User: How can a nanobody grip a site that mixes a chain terminus, exposed aromatic rings and charges of both signs? The target is the tissue inhibitor of metalloproteinase from Drosophila melanogaster.

Target: CSCMPSHPQTHFAQADYVVQLRVLRKSDTIEPGRTTYKVHIKRTYKATSEARRMLRDGRLSTPQDDAMCGINLDLGKVYIVAGRMPTLNICSYYKEYTRMTITERHGFSGGYAKATNCTVTPCFGERCFKGRNYADTCKWSPFGKCETNYSACMPHKVQTVNGVISRCRWRRTQLYRKCMSNP

Starting nanobody: EVQLVESGGGVVQPGRSLRLSCAASGFPSGLFSMHWVRQAPGKGLEWIGNIGFGGTKNYNPSLKSLVTISRDDSTNTLYLQMNSLRAEDTAIYYCARVPQSGDGRTNDDYDDYWGKGTLVTVSS

A model of the two together, with the target as the first chain:
Amino acid sequence: CSCMPSHPQTHFAQADYVVQLRVLRKSDTIEPGRTTYKVHIKRTYKATSEARRMLRDGRLSTPQDDAMCGINLDLGKVYIVAGRMPTLNICSYYKEYTRMTITERHGFSGGYAKATNCTVTPCFGERCFKGRNYADTCKWSPFGKCETNYSACMPHKVQTVNGVISRCRWRRTQLYRKCMSNP
Amino acid sequence: EVQLVESGGGVVQPGRSLRLSCAASGFPSGLFSMHWVRQAPGKGLEWIGNIGFGGTKNYNPSLKSLVTISRDDSTNTLYLQMNSLRAEDTAIYYCARVPQSGDGRTNDDYDDYWGKGTLVTVSS
């Protein structure tokens, strides 16, 4: 199974739930063809009503079969998970908390929620990058590690002759600027 | 040690087809999302597509009608079939193992692995 490349902010935007959790145990016998993870939810950053009911039970389901895009979580580890109902799969965002950048941690815990009017648009080649720019998007290369690891597409106030407008741009923190100068 | 070696590049006339190979070693490529990427002279990287576990494929929409990605698990080799080649397809072609956004099936290896590339020149 493979997935279209996506920025972490896109995963946040599309997710039905975003949580910090610890993996307690797993079972292959509760539901045929599926692995069930029992987890402790440490923080809930985003959840639909349906997802919140699942999270109260503390059980996440994924296909056992790798061909059906099942995932593996390591017991005892803490993850950030941005998933969609009803099942967690390899195209979801899940990353061990200790391996996340500080930018990713802040983004999932609240930063990306502030950017709901901004969309990260994948650009897979020069034709896309040279094309039309839109005020509510940021173009993203899957190979743009600085944007992926150290930035988010955020609204920015721009003064015009007709007043202040909002445009979406990659946030230029010190970490982002450092990455860009030494990629 | 993870290694990726591309081959099959060379000079080819416009309108012709070409199949590139990527020999993977040090890991079972069938368990990972593997990518084809190209870089034309003086240009940035262009993503061509990927192939993952079970043969699921995604393509750059602008190239989808011109390319096909496949994999032979018995030889641990990936292929890129390119048809109706044009001068703008002149590039170095790379295969890569790149972690999926939000981590793939293995969380123990977050590094990118790239081959050295194979040059394709489309010239009359």

Model: It needs both hydrogen bonds and nonpolar packing. At the start, the binder's CDR2 loop meets target Cys1 to Met4, its framework covers target Phe124 and Phe143, and CDR3 reaches target Ile90, Tyr94 and Arg99. Numbering is sequential along each chain rather than by an antibody scheme. All structures and effects of replacements here are inferred from computed predictions, not measured.

User: What does Tyr110Asp do in the first round?

Model: Tyr110, in CDR3, rests against target Lys95 and Arg99. The modelled interface is about as good after the replacement, so the starting design remains the baseline. Asp110 forms a salt bridge with target Arg99, which may simply offset the lost packing.

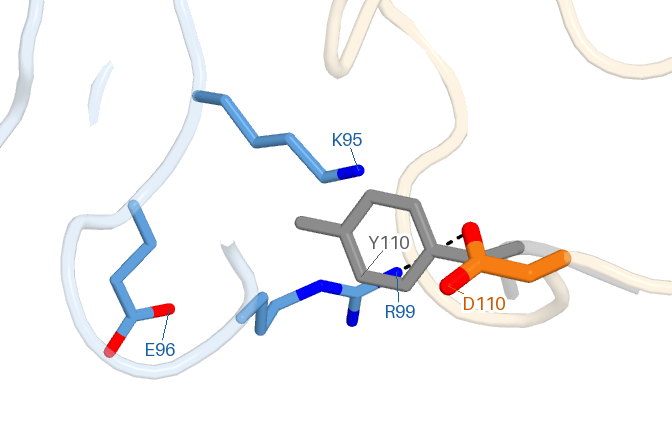
Tyr110Asp beside target Lys95, Glu96 and Arg99, with the old side chain gray, the new one orange and target residues blue. In every panel, a dashed line is a polar contact in that particular model; the text follows the consensus of the predictions, so the two can differ.

User: What about Gly52Ser, Phe53His, Asp103Ser and Tyr110Glu together?

Model: In CDR2, Gly52 grazes target Cys1 and Ser2, while Phe53 shares a backbone hydrogen bond with target Cys1 and lies against Asp66 and Ala67. In CDR3, Asp103 skims target Tyr94 and Lys95, and Tyr110 meets target Lys95 and Arg99. This set is expected to hurt badly and is dropped. No reliable pose emerges, so contacts cannot show which replacement is responsible.

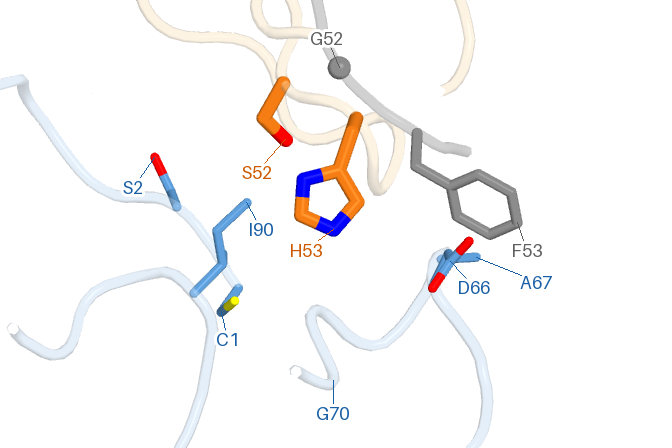
Phe53His and Gly52Ser near target Cys1, Ser2, Asp66 and Ala67.

User: And Gln100His with Asp103Tyr?

Model: In CDR3, Gln100 leans on target Ile90, and Asp103 lightly touches target Tyr94 and Lys95. The modelled interface holds level, and the baseline stands. His100 contacts target Ser6 and Trp140, while Tyr103 pairs its backbone with that of target Ile90, apparently an even trade.

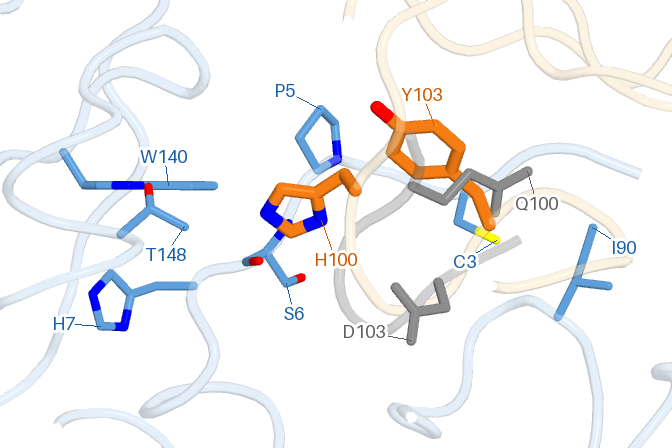
Gln100His and Asp103Tyr with target Ser6, Ile90 and Trp140.

User: How does Phe53His fare with Ser101Thr?

Model: Phe53 contacts target Cys1, Asp66 and Ala67, and Ser101 in CDR3 hydrogen-bonds to target Ser6 and His11. The modelled interface improves, and both replacements enter the baseline. His53 keeps the old ring's contacts, while Thr101 exchanges those hydrogen bonds for packing against target Pro8. Binder Arg105 loses its salt bridge to target Asp66. A polar ring may suit that aspartate, and an added methyl may suit the proline, but neither replacement is tested alone.

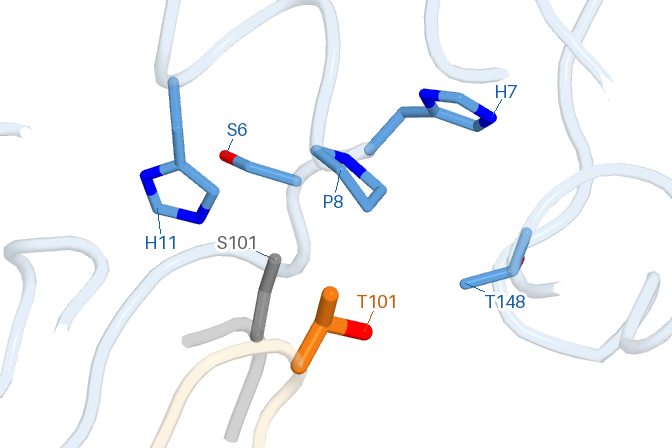
Ser101Thr near target Ser6, Pro8 and His11.

User: What happens with Thr106Ser, Asn107Ile, Asp108Gly and Asp109Phe?

Model: In this CDR3 stretch, Thr106 brushes target Asp74 and Arg99, and the others have no consistent partner. The combination is expected to help, and all four are carried forward. In a shifted pose, Ser106 hydrogen-bonds to target Ser6 and His11, and Ile107 packs against target Pro8 and Tyr93. Gly108 grazes target Pro142, while Phe109 bonds to that proline's backbone and covers it and target Phe143. The group probably benefits from bringing nonpolar side chains to nonpolar surfaces.

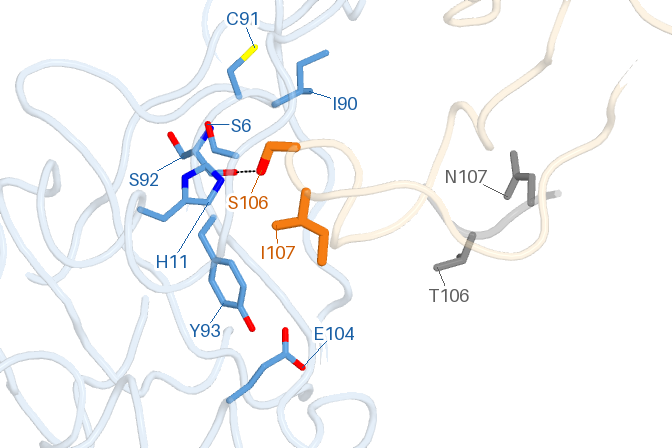
Thr106Ser and Asn107Ile near target Ser6, His11 and Tyr93, with the old binder laid onto the new pose.

User: Suppose the next round is Phe109Trp?

Model: Phe109 sits on target Pro142 and Phe143. Tryptophan is expected to make little difference and is not kept. The pose moves, Trp109 lies against target Lys145, and binder Ile107 leaves target Pro8 and Tyr93. New contacts with target Ser2 and Cys3 may compensate.

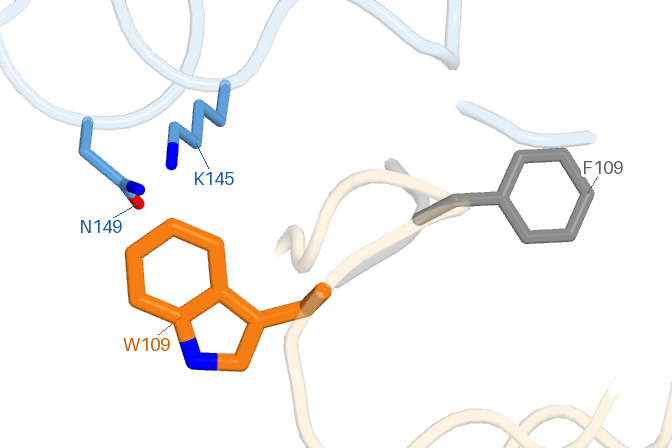
Phe109Trp beside target Lys145 and Asn149, with the old binder overlaid on the new pose.

User: What about His53Tyr?

Model: In the baseline, His53 bonds to the backbone of target Cys1, hydrogen-bonds to Asp66, and nestles against Asp66 and Ala67. The modelled interface deteriorates, so histidine stays. Tyr53 retains target Cys1 and Ala67 but loses Asp66. Since phenylalanine also packs there, tyrosine's extra hydroxyl may be hard to accommodate.

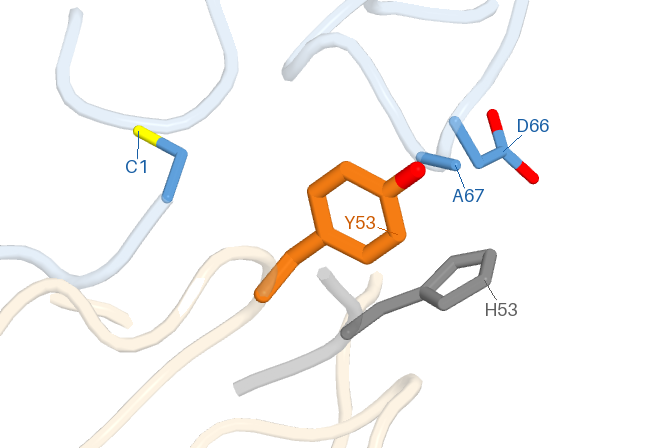
His53Tyr with target Cys1, Asp66 and Ala67.

User: And Tyr110Met?

Model: Tyr110 now only skirts target Thr148 and Asn149. The modelled interface is essentially unchanged in quality, and the baseline stays. The pose shifts and Met110 finds no lasting contact, suggesting that this position contributes little here.

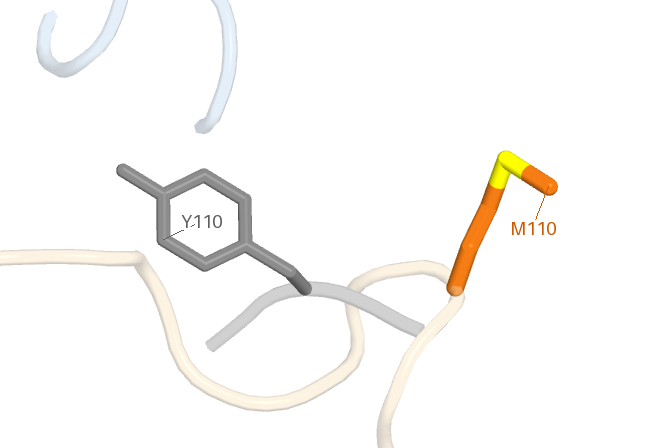
Tyr110Met with the old binder laid onto the new pose and no target residue close enough to draw.

User: What does Phe109Tyr do?

Model: Phe109 covers target Pro142 and Phe143. This replacement is expected neither to help nor to hurt, so phenylalanine remains. In an altered pose, Tyr109 packs against target Lys145 and Asn149 and hydrogen-bonds to the latter. The region seems to accept different aromatic rings in different arrangements.

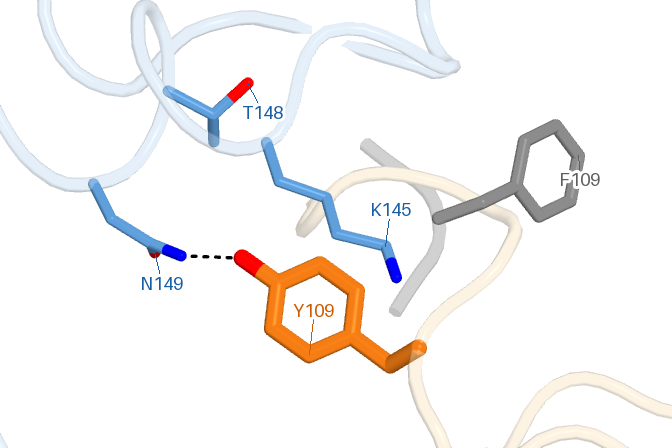
Phe109Tyr near target Lys145, Thr148 and Asn149, with the old binder overlaid on the new pose.

User: How about His53Asp?

Model: His53 engages target Cys1, Asp66 and Ala67. Here the modelled interface deteriorates sharply, and the replacement is discarded. Asp53 hydrogen-bonds to target Cys1 but abandons Asp66 and Ala67. Removing the ring and placing a negative charge near the target's aspartate probably both cost something.

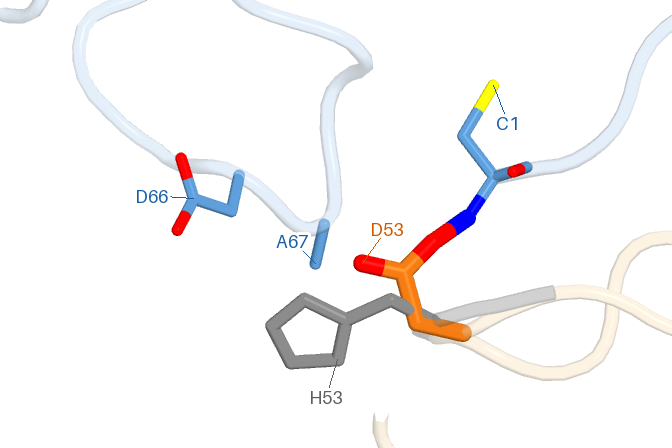
His53Asp with target Cys1, Asp66 and Ala67.

User: What comes of Ile51Thr?

Model: Ile51, in CDR2, makes only glancing contact with target Ser2. Threonine is expected to help and joins the baseline. Thr51 touches that serine just as lightly, and binder Gly104 loses a backbone hydrogen bond to target Tyr94. The contacts do not explain the gain.

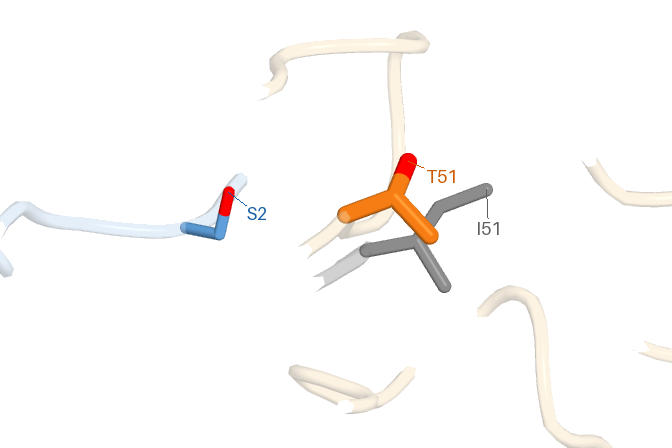
Ile51Thr beside target Ser2.

User: What about Gly54Ile, Thr56Met, Lys57His and Asn58Phe?

Model: All lie in CDR2. Gly54 grazes target Cys1 and Ala67, Thr56 contacts target Cys1 and Ser2, and Lys57 brushes that serine. Asn58 hydrogen-bonds to target Ser2 and rests on Met4. The set is expected to hurt, though with some doubt, and is left out. Phe58 packs along target Ser2 to Met4 without the hydrogen bonds, and Met56 loses its packing against target Cys1. The backbone bond to that cysteine passes from binder His53 to Ile54. Together they may disturb the fit around the terminus.

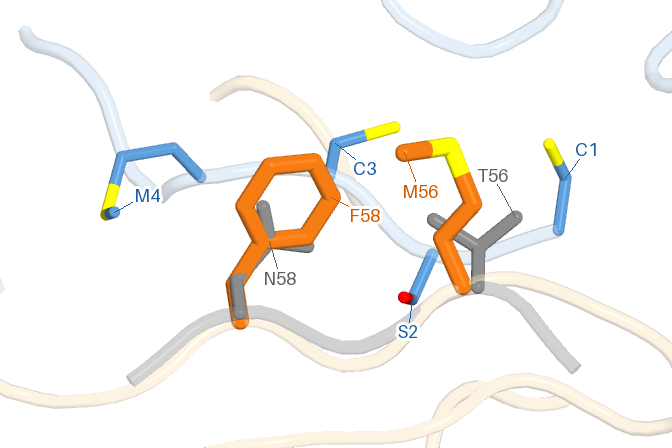
Asn58Phe and Thr56Met along target Cys1, Ser2, Cys3 and Met4.

User: And Asn58Tyr by itself?

Model: Asn58 bonds to the backbone and side chain of target Ser2 and touches Met4. The modelled interface comes out about even, leaving the baseline in place. Tyr58 lies along target Ser2, Cys3 and Met4, so ring packing can apparently substitute for the hydrogen bonds.

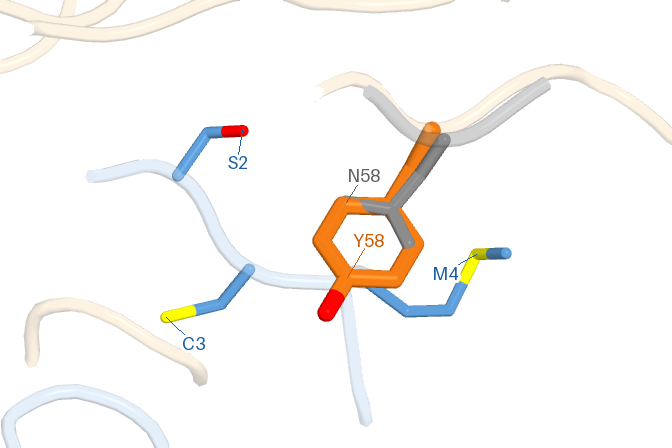
Asn58Tyr beside target Ser2, Cys3 and Met4.

User: What follows from Asp103Ser, Gly104Asp, Arg105Gly and Ile107Gly?

Model: Asp103 now forms a salt bridge with target Arg99, close to the like charge of target Glu96. Gly104 has no regular partner, Arg105 skims target Tyr94 and Lys95, and Ile107 presses on target Pro8 and Thr148. With these replacements the modelled interface deteriorates, and none is kept. The pose shifts: Ser103 hydrogen-bonds to target Tyr94, while the other three make only faint contact. Losing the salt bridge and nonpolar packing may matter, as may a more flexible loop.

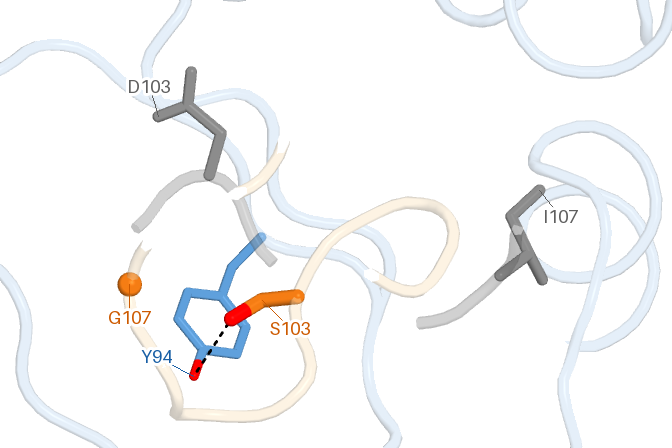
Asp103Ser and Ile107Gly with target Tyr94, the old binder laid onto the new pose.

User: How does Phe32Tyr do alongside Asn58Tyr?

Model: Phe32, in CDR1, has no stable target contact, while Asn58 meets target Ser2 and Met4. No real change is expected, and the baseline holds. Tyr32 likewise finds no partner, and Tyr58 again lines target Ser2 to Met4, consistent with its neutral result alone.

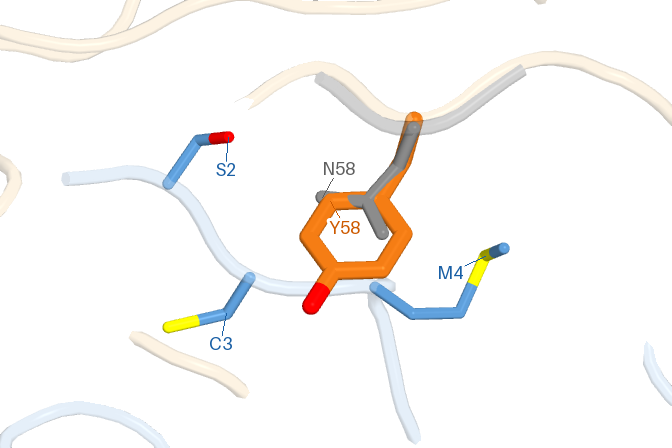
Asn58Tyr against target Ser2, Cys3 and Met4.

User: Which design is best overall?

Model: It is the one carrying Ile51Thr, Phe53His, Ser101Thr, Thr106Ser, Asn107Ile, Asp108Gly and Asp109Phe. Its modelled interface improves greatly on the start and is predicted with confidence, though real binding is unknown.

Final design: EVQLVESGGGVVQPGRSLRLSCAASGFPSGLFSMHWVRQAPGKGLEWIGNTGHGGTKNYNPSLKSLVTISRDDSTNTLYLQMNSLRAEDTAIYYCARVPQTGDGRSIGFYDDYWGKGTLVTVSS

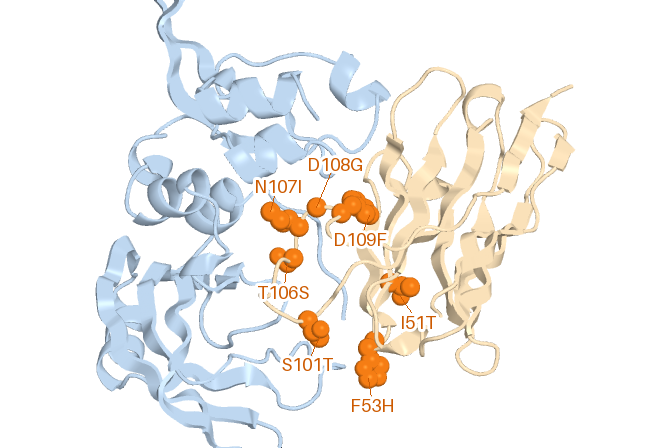
The whole final complex, with the target pale blue, the binder pale orange and side chains that differ from the start as orange spheres.

User: So what does this target want from a binder?

Model: The predictions favor a nonpolar framework face, with binder Val37, Leu45, Trp47 and Trp114 around target Phe143, and Trp47 also against target Phe124. These contacts appear in both the starting and final designs, although no round tests them.

At the target's N-terminus, they favor hydrogen bonds from binder Asn50, His53, Thr56 and Asn58, with tyrosine tolerated at 58. Position 53 is sensitive: histidine does better than tyrosine and far better than aspartate, even though its contact with target Asp66 is absent from the final model. Threonine is preferred to isoleucine at 51, for unclear reasons.

In CDR3, they favor, as a group, a small polar residue at 106 near target His11, a nonpolar one at 107 against target Pro8, glycine at 108 and an aromatic ring at 109. Position 110 appears permissive. The predictions argue against an acid at 53, against stripping Asp103 and Ile107 while remodelling their loop, and, less certainly, against rewriting several CDR2 residues at once with bulky side chains.